Substitutions in a three-helix minibinder against an S9 family peptidase

The target is an S9 family peptidase from Phytoactinopolyspora, possibly a single domain of it.

Target sequence: MPVLPPGLFRRWVHMQEEDTEDIRVYRPAEYPLPPARSRDGIEFRPDGTFVRWALGPVDAPVASDEQTWSGDSEDTLRLLGPDGGTDAVLRIADLTDDVLRLRPIQG
Starting binder, the first current lead: SFKEMNDAIIKTIVAISELIKKLPKKERKKFRKRLRKLVKASAKARRRTYERLEALGEEALEKEPSKEMIEIYKAAKELLKEVEEALKAQ

The two are predicted to dock like this:
């Protein structure tokens, strides 16, 4: 079974200003972020739960969606839909203490 | 352990999903319906266990799986076998 980096298992906030053509950039939830009308976030939990949450003008973010995720390899994440099919495959392009860069792959 | 059983359930669900794609379209619906039920049951079992994990932290991941998780795993393995048999009957 592939071992995913433990730094993955935290809350990440989408820093869409830093996105490239095919890379989505996330920063830790504690990262100083420029003002934005709203930002979305993600979290991979070690138990196989993937959470999306929204941070609007209200300070209390609420998880807006949960899915099952699975690690296909040490750098590849699979999100499952409610019927068990694959909703998305994401490549970890970069992971440090300060950034998570994900490349969506058409599965 | 909880972690090992949970990982096995999820990997089995993925395997079932991939094998179902190989079946003729007319046969897929019944297996997808059963797989959807397993996905829902697995998510519920994880949520109940996760609530207890917040109290115990990482140690809870090493605890024994619940009776509910064991039954889900057995059902997942049975469904996998049935899909594999259906593929061989092609």
């Amino acid at each position: 079974m592939p071992v995913l980096p433990p730094g993955l298992f935290r809350r990440w906030v989408h820093m869409q200003e830093e996105d490239t053509e095919d890379i989505r950039v996330y920063r830790p939830a504690e990262y100083p972020l420029p003002p934005a009308r709203s930002r979305d976030g993600i979290e991979f939990r070690p138990d196989g739960t993937f959470v999306r949450w929204a941070l609007g003008p209200v300070d209390a973010p609420v998880a807006s969606d949960e899915q099952t995720w699975s690690g296909d390899s040490e750098d590849t994440l699979r999100l499952l839909g409610p019927d068990g099919g694959t909703d998305a495959v994401l490549r970890i392009a970069d992971l440090t203490d300060d950034v998570l860069r994900l490349r969506p792959i058409q599965g | 352990s909880f972690k090992e059983m949970n990982d096995a359930i999820i990997k089995t669900i993925v395997a079932i999903s991939e094998l179902i794609k190989k079946l003729p379209k007319k046969e897929r619906k019944k297996f997808r319906k059963r797989l959807r039920k397993l996905v829902k049951a697995s998510a519920k079992a994880r949520r109940r266990t996760y609530e207890r994990l917040e109290a115990l932290g990482e140690e809870a991941l090493e605890k024994e799986p619940s009776k509910e998780m064991i039954e889900i795993y057995k059902a997942a393995k049975e469904l996998l076998k049935e899909v594999e048999e259906a593929l061989k009957a092609q």

The structures and outcomes below are all computed predictions of binding; nothing here was measured.

1. The first step made three substitutions in the binder: K11H and R46H, with R47Y beside them on helix 2. K11, on helix 1, lay against target M1. R46 packed on target D47 and hydrogen-bonded T49 and T68, while R47 formed a salt bridge with target E66. Predicted effect: K11H, R46H and R47Y together in the binder — weakens binding to the target by a wide margin. The starting design stayed the current lead. The model could not place the variant reliably, so its new contacts cannot be read. One plausible reason is that neither histidine nor tyrosine matches arginine's combination of full positive charge and several hydrogen bonds.

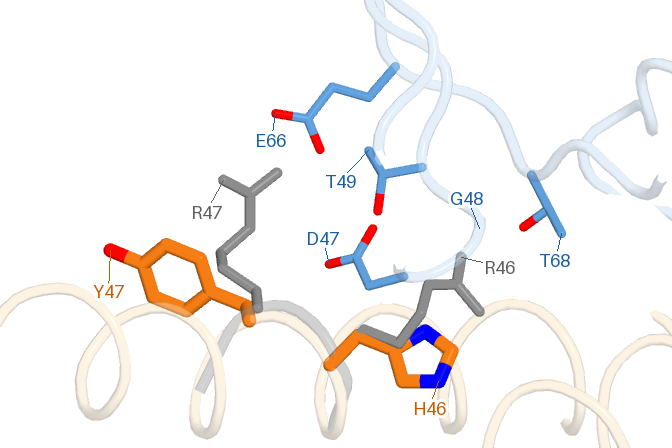
Close-up of binder R46H and R47Y laid onto the earlier design's pose, with the old side chains gray, the new ones orange and target residues D47, G48, T49, E66 and T68 blue. The close-ups each come from a single predicted structure, whose polar contacts are dashed; only those that persist from model to model count as bonds in the text.

2. Next came I13A, E18K, V39Q and R47H. Binder I13 made only light contact with target L80 and G84, and V39 brushed the stretch from G81 to G84 as well as T68. E18 held a salt bridge with target R78, and R47 held one with E66. My guess, from the prediction, is that this set weakens binding severely. All four were dropped. No trustworthy placement emerged. E18K may have hurt by setting a positive charge against the target's own positive R78.

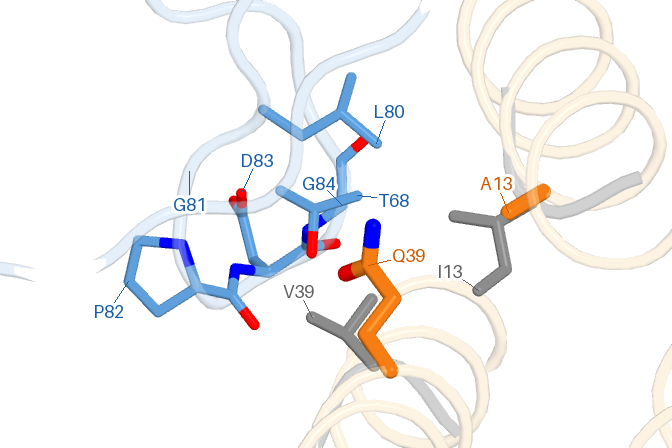
Close-up of binder V39Q and I13A laid onto the earlier design's pose, with target residues T68, L80, G81, P82, D83 and G84.

3. This step paired F2H with L35F. Binder F2, near the start of helix 1, touched target D47 lightly; L35, on helix 2, packed on target G84. The predicted effect of the pair on binding, judged against the current lead, is a large reduction, and neither substitution was kept. The interface was again too uncertain to interpret. Phenylalanine is bulkier than leucine, and the space beside G84 may not accommodate it.

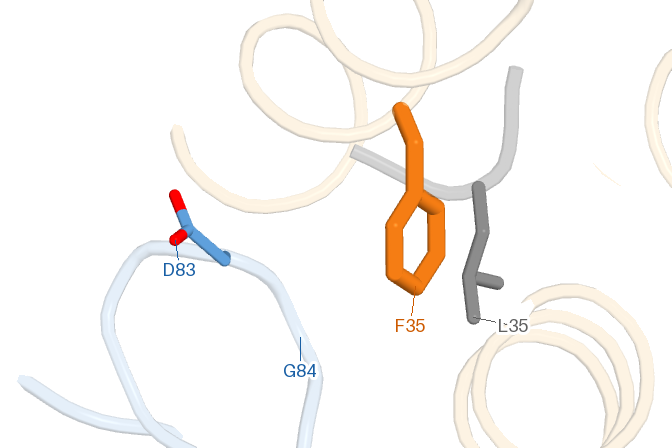
Close-up of binder L35F, with target residues D83 and G84.

4. The substitutions here were K3N, I16L and V39A. Neither K3 nor I16 had a steady contact with the target, whereas V39 lightly touched T68 and the loop from G81 to G84. The likely effect of the three, as modelled, is that binding gets weaker, though not as drastically as in the steps before. The current lead was unchanged. The new contacts could not be resolved. Alanine offers less nonpolar surface than valine, which may account for part of the loss.

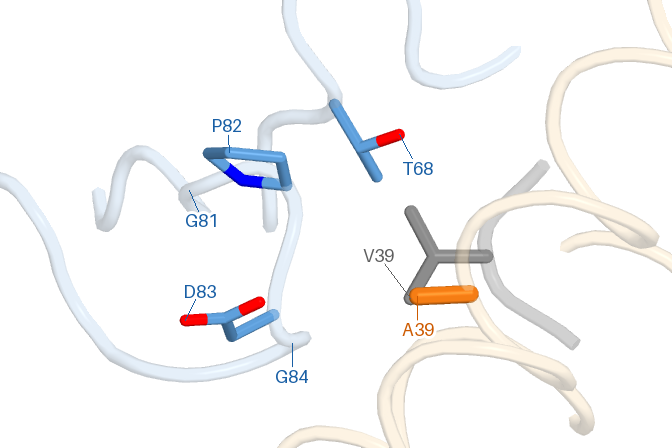
Close-up of binder V39A, with target residues T68, G81, P82, D83 and G84.

5. Two conservative-looking substitutions followed, S17T and R47K. The side chain of binder S17 hydrogen-bonded the backbone of target G84, and R47 made its salt bridge with target E66. From what the model says, S17T with R47K likely diminishes binding greatly, so the lead stood. The pose was not dependable enough to show what replaced those contacts. Lysine keeps the positive charge but has fewer hydrogen-bonding groups than arginine, so charge alone may not be enough at position 47.

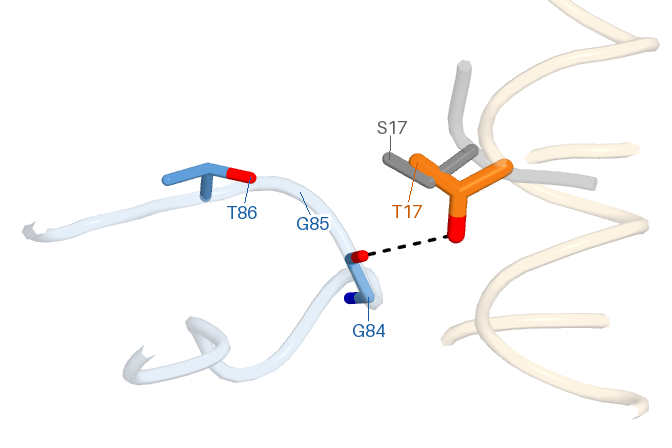
Close-up of binder S17T, with target residues G84, G85 and T86.

6. I10L and I13A both altered the nonpolar face of helix 1. Binder I10 packed on target T68 and S70; I13 made slight contact with L80 and G84. Together they probably impair binding badly, by the model's estimate, and the binder reverted to the current lead. The model gave no reliable interface to compare. Alanine removes most of the nonpolar bulk that isoleucine supplied at position 13, a possible cause, although I10L was changed at the same time.

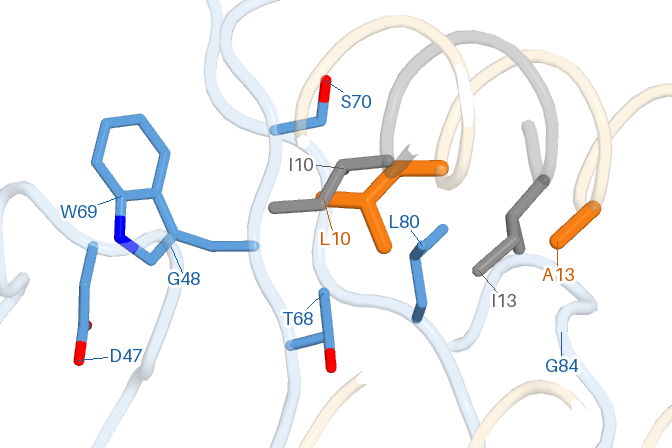
Close-up of binder I10L and I13A, with target residues D47, G48, T68, W69, S70, L80 and G84.

7. The set was D7T, I10L and R46Y. Binder D7 sat against target M1, I10 against T68 and S70, and R46 both packed on D47 and hydrogen-bonded T49 and T68. Predicted effect: D7T, I10L and R46Y in the binder — weakens binding to the target very substantially. None went forward. The variant's placement remained unsettled. Tyrosine is uncharged and has a single hydroxyl, so it probably cannot stand in for R46 near the acidic D47.

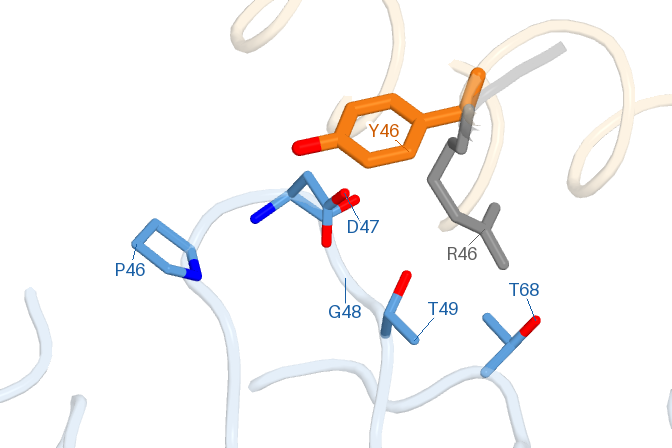
Close-up of binder R46Y laid onto the earlier design's pose, with target residues P46, D47, G48, T49 and T68.

8. Four substitutions were combined: D7Y, I10R, K11Y and V39Q. Binder D7 and K11 both packed on target M1, I10 covered T68 and S70, and V39 lightly touched T68 and the G81 to G84 loop. My guess, following the computation, is that the combination weakens binding by a large amount. The current lead was retained. Its contacts could not be assigned with any assurance. I10R puts a long, charged side chain where a compact nonpolar one had packed, a likely source of trouble.

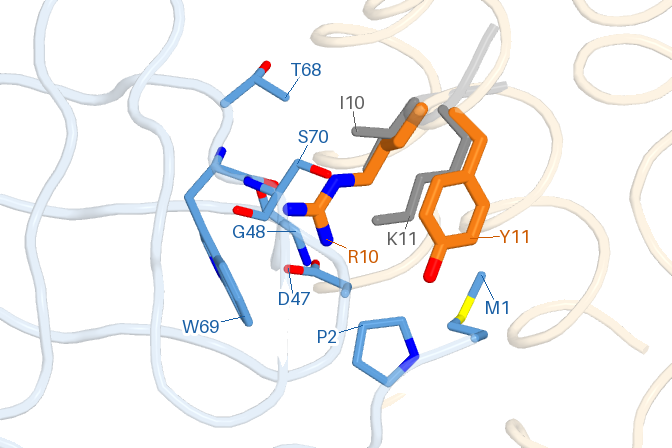
Close-up of binder I10R and K11Y laid onto the earlier design's pose, with target residues M1, P2, D47, G48, T68, W69 and S70.

9. The pair E18D and R36A trimmed one residue on each helix. Binder E18 formed a salt bridge with target R78, and R36 packed on target D83. The predicted effect on binding, judged against the current lead, is an improvement. Both substitutions were carried forward in a new lead. D18 kept the salt bridge with R78, and A36 still packed on D83. With the listed contacts essentially preserved, they do not explain the gain.

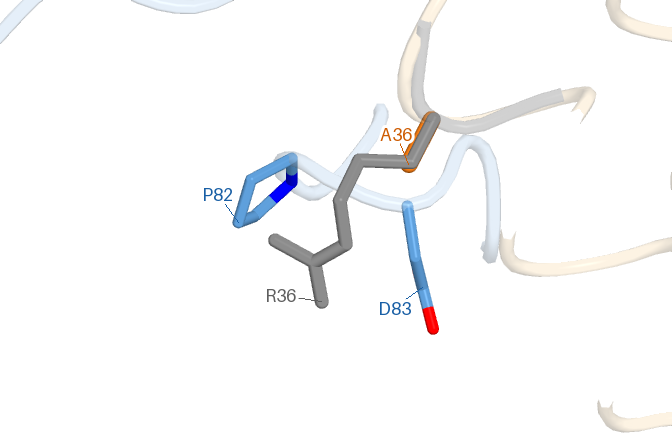
Close-up of binder R36A, with target residues P82 and D83.

10. K3F was joined by A36R, which restored the original arginine. Binder K3 had no steady target contact, and A36 packed on target D83. The likely effect of the two, in the model, is that binding gets weaker, so the lead kept K3 and A36. F3 now packed on target P46, but R36 only grazed P82 and D83. Elsewhere, Y50 gained packing on D47 while losing a hydrogen bond to target R45; L35 moved from G84 to D83, R46 packed on G48, and D18 lost its salt bridge with R78. These mixed changes do not clearly explain the result.

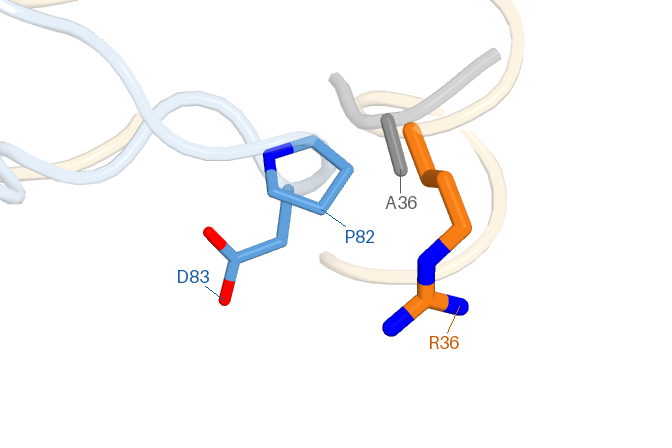
Close-up of binder A36R, with target residues P82 and D83.

11. The substitutions were K11S, I13V, L35R and R46Y. Binder K11 lightly touched target M1 and I13 lightly touched L80; L35 packed on G84, and R46 packed on D47 while hydrogen-bonding T49 and T68. From what the model says, this set likely diminishes binding drastically. The current lead was untouched. The predicted arrangement was too unsure to yield new contacts. R46Y again surrenders arginine's positive charge and most of its hydrogen-bonding capacity, though three other substitutions came with it.

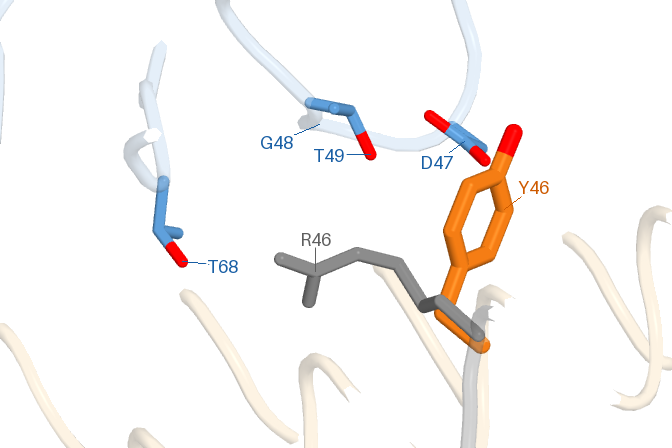
Close-up of binder R46Y laid onto the earlier design's pose, with target residues D47, G48, T49 and T68.

12. This step combined K3L, L35N and A36R. Binder K3 lacked a steady target contact, L35 packed on target G84, and A36 on D83. Together they probably improve binding, according to the prediction, and all three entered the new lead. L3 packed on P46 and D47, the N35 side chain hydrogen-bonded the backbone of D83, and R36 packed on P82 and D83. N6 gained packing on D47, and S17 packed on G84 and hydrogen-bonded the backbone of G85. D18 lost its salt bridge with R78, and Y50 its hydrogen bond to R45. The new contacts may outweigh those losses, but no single substitution can be credited.

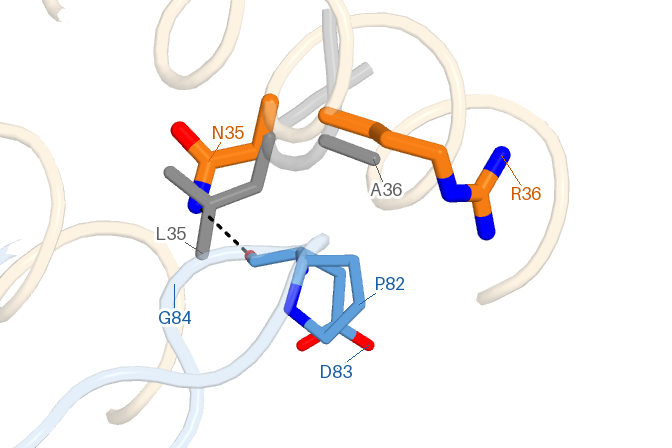
Close-up of binder A36R and L35N, with target residues P82, D83 and G84.

13. Four positions changed: F2W, D18E, R32E and V39I. Binder F2 packed on target D47, D18 barely reached R78, R32 formed a salt bridge with D83, and V39 packed on P82. Predicted effect: F2W, D18E, R32E and V39I in the binder — weakens binding to the target. The lead did not change. W2 still packed on D47, E18 formed a salt bridge with R78, and I39 shifted to T68 and L80. V14 gained packing on R78, but L3 lost P46 and D47, and N6 lost its packing on D47. E32 now set a negative charge close to acidic D83, so repulsion is a reasonable suspect.

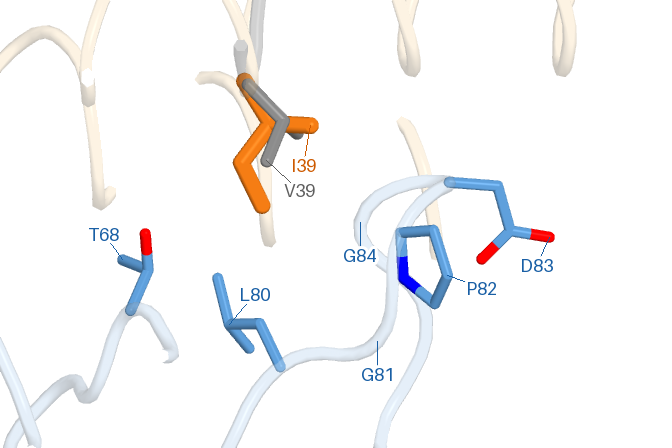
Close-up of binder V39I, with target residues T68, L80, G81, P82, D83 and G84.

14. I13H, V39L and R46K were tried together. Binder I13 touched target L80 and G84 lightly, V39 packed on P82, and R46 packed on D47 and G48 while hydrogen-bonding T49 and T68. My guess, based on the model, is that the trio weakens binding heavily; the lead kept its original three residues. H13 brushed only G84, L39 packed on T68, and K46 retained just slight contact with D47 and T68. I10 gained L80 and Y50 gained P46 and D47, while L3 lost P46 and D47 and N6 lost its packing on D47. Lysine probably cannot reproduce arginine's set of hydrogen bonds.

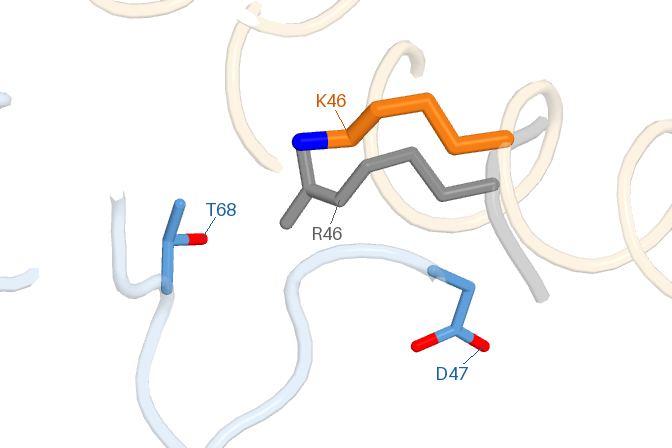
Close-up of binder R46K, with the old binder laid onto the new pose and target residues D47 and T68.

15. The next set was I10L, R32V and R47Q. Binder I10 packed on target G48, T68 and S70; R32 and R47 formed salt bridges with D83 and E66, respectively. The predicted effect on binding, judged against the current lead, is a large reduction. The set was discarded. L10 kept only T68, V32 packed on D83 without a charge to pair with it, and Q47 found no steady partner. L3 also lost D47, and S17 lost G84. Giving up two positive charges opposite acidic target residues is a likely contributor.

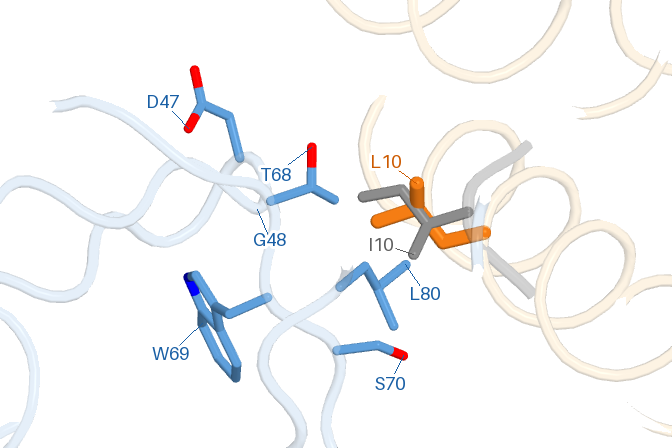
Close-up of binder I10L, with target residues D47, G48, T68, W69, S70 and L80.

16. I10Q and I13L changed two helix 1 neighbors. Binder I10 packed on target G48, T68 and S70, and I13 grazed L80 and G84. The likely effect of the pair, as computed, is that binding gets much weaker, and the lead stayed as it was. Q10 packed on T68 and L80, while L13 only grazed G84. R46 gained hydrogen bonds to the backbone of D47 and G48, and R47 gained one to T49, yet F2 lost D47 and L3 lost both P46 and D47. Polar glutamine may be a poor substitute for isoleucine in this packed spot.

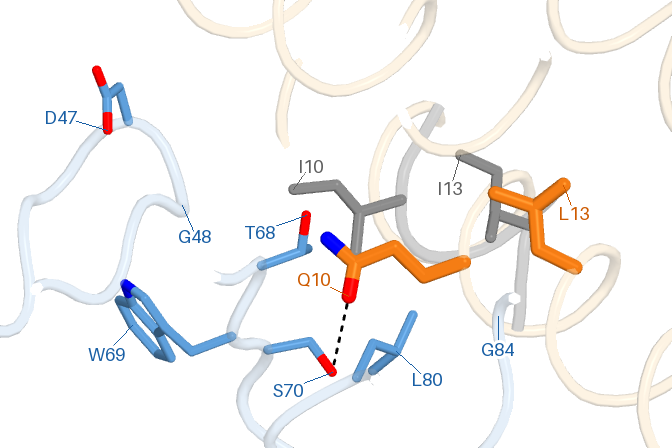
Close-up of binder I10Q and I13L, with target residues D47, G48, T68, W69, S70, L80 and G84.

17. Four substitutions on helix 1 were made at once: L3F, M5L, V14I and D18E. Binder L3 packed on target P46 and D47, M5 had no steady target contact, V14 packed on L80, and D18 barely touched R78. From what the model says, the set likely enhances binding, and all four joined the new lead. F3 packed on P46, L5 still had no steady contact, I14 covered both R78 and L80, and E18 only brushed T86. K11 gained a hydrogen bond to the backbone of G71, and R46 gained them to D47 and G48. N6 lost its packing on D47, I10 lost S70, and R46 lost its packing on G48. Isoleucine's extra bulk over valine may have helped.

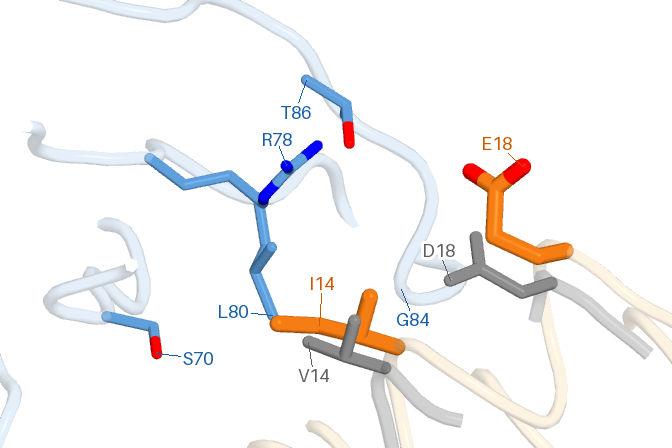
Close-up of binder V14I and D18E, with target residues S70, R78, L80, G84 and T86.

18. The set was F2L, I14Y, N35D and R46E. Binder F2 packed on target D47, I14 on R78 and L80, and the N35 side chain hydrogen-bonded the backbone of D83. R46 packed on D47 and T68 and hydrogen-bonded T49, T68 and the backbone of D47 and G48. Together these probably impair binding severely, in the model's view, and the lead from the previous step was kept. No dependable pose was available for comparison. R46E reverses the charge beside acidic D47, a likely source of repulsion.

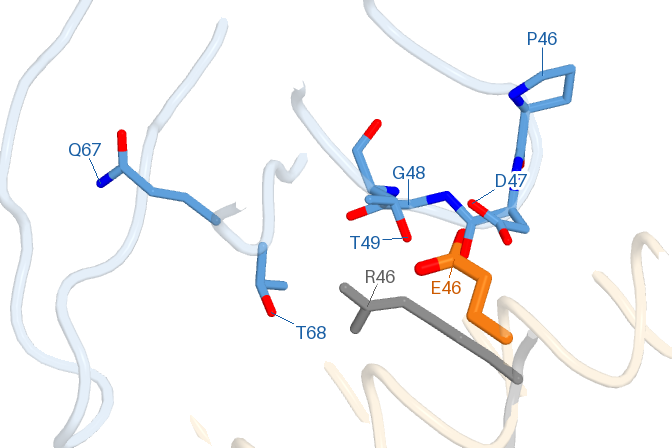
Close-up of binder R46E laid onto the earlier design's pose, with target residues P46, D47, G48, T49, Q67 and T68.

The best design overall is the lead from step 17. It is predicted to bind far more strongly than the start, with a confidently modelled interface. Its net changes are K3F, M5L, V14I and L35N; positions 18 and 36 ended with their original residues.

Final binder: SFFELNDAIIKTIIAISELIKKLPKKERKKFRKRNRKLVKASAKARRRTYERLEALGEEALEKEPSKEMIEIYKAAKELLKEVEEALKAQ

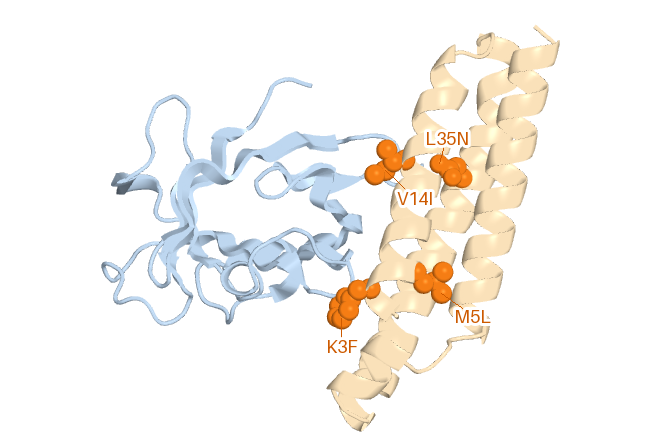
The whole final complex, with the target pale blue, the binder pale orange and the side chains that differ from the start shown as orange spheres.

What this target wants from a binder

The predictions favor arginines on helix 2, facing the target's acidic residues. R46 is the hub, reaching D47, G48, T49 and T68; every set that replaced it, even with lysine, fared far worse. R47 pairs with E66, and its replacements did equally poorly. R32 pairs with D83, and both sets that removed it lost ground. These positions call for long, positively charged side chains able to hydrogen-bond, and acidic residues there are best avoided.

Helix 1 supplies the nonpolar contacts. I10 packs on T68, and I14 on R78 and L80. Every set that altered I10 or I13 was predicted far worse, so isoleucine is the safe choice at both. Position 3 accepted leucine or phenylalanine against P46 in improved sets, although phenylalanine also appeared in a weaker one. F2 packs on D47, and no set that replaced it did well.

Near G84, compact polar residues look favorable: S17, and N35 with its hydrogen bond to the D83 backbone. Larger side chains at position 35 appeared only in sets that fared far worse. V39 is best left as valine, since smaller, larger and polar replacements all came in weaker sets. Position 18 is more forgiving: aspartate and glutamate both appeared in improved leads, while lysine came in a much weaker set.

Since every step changed several residues at once, these are leanings for each position, not isolated effects.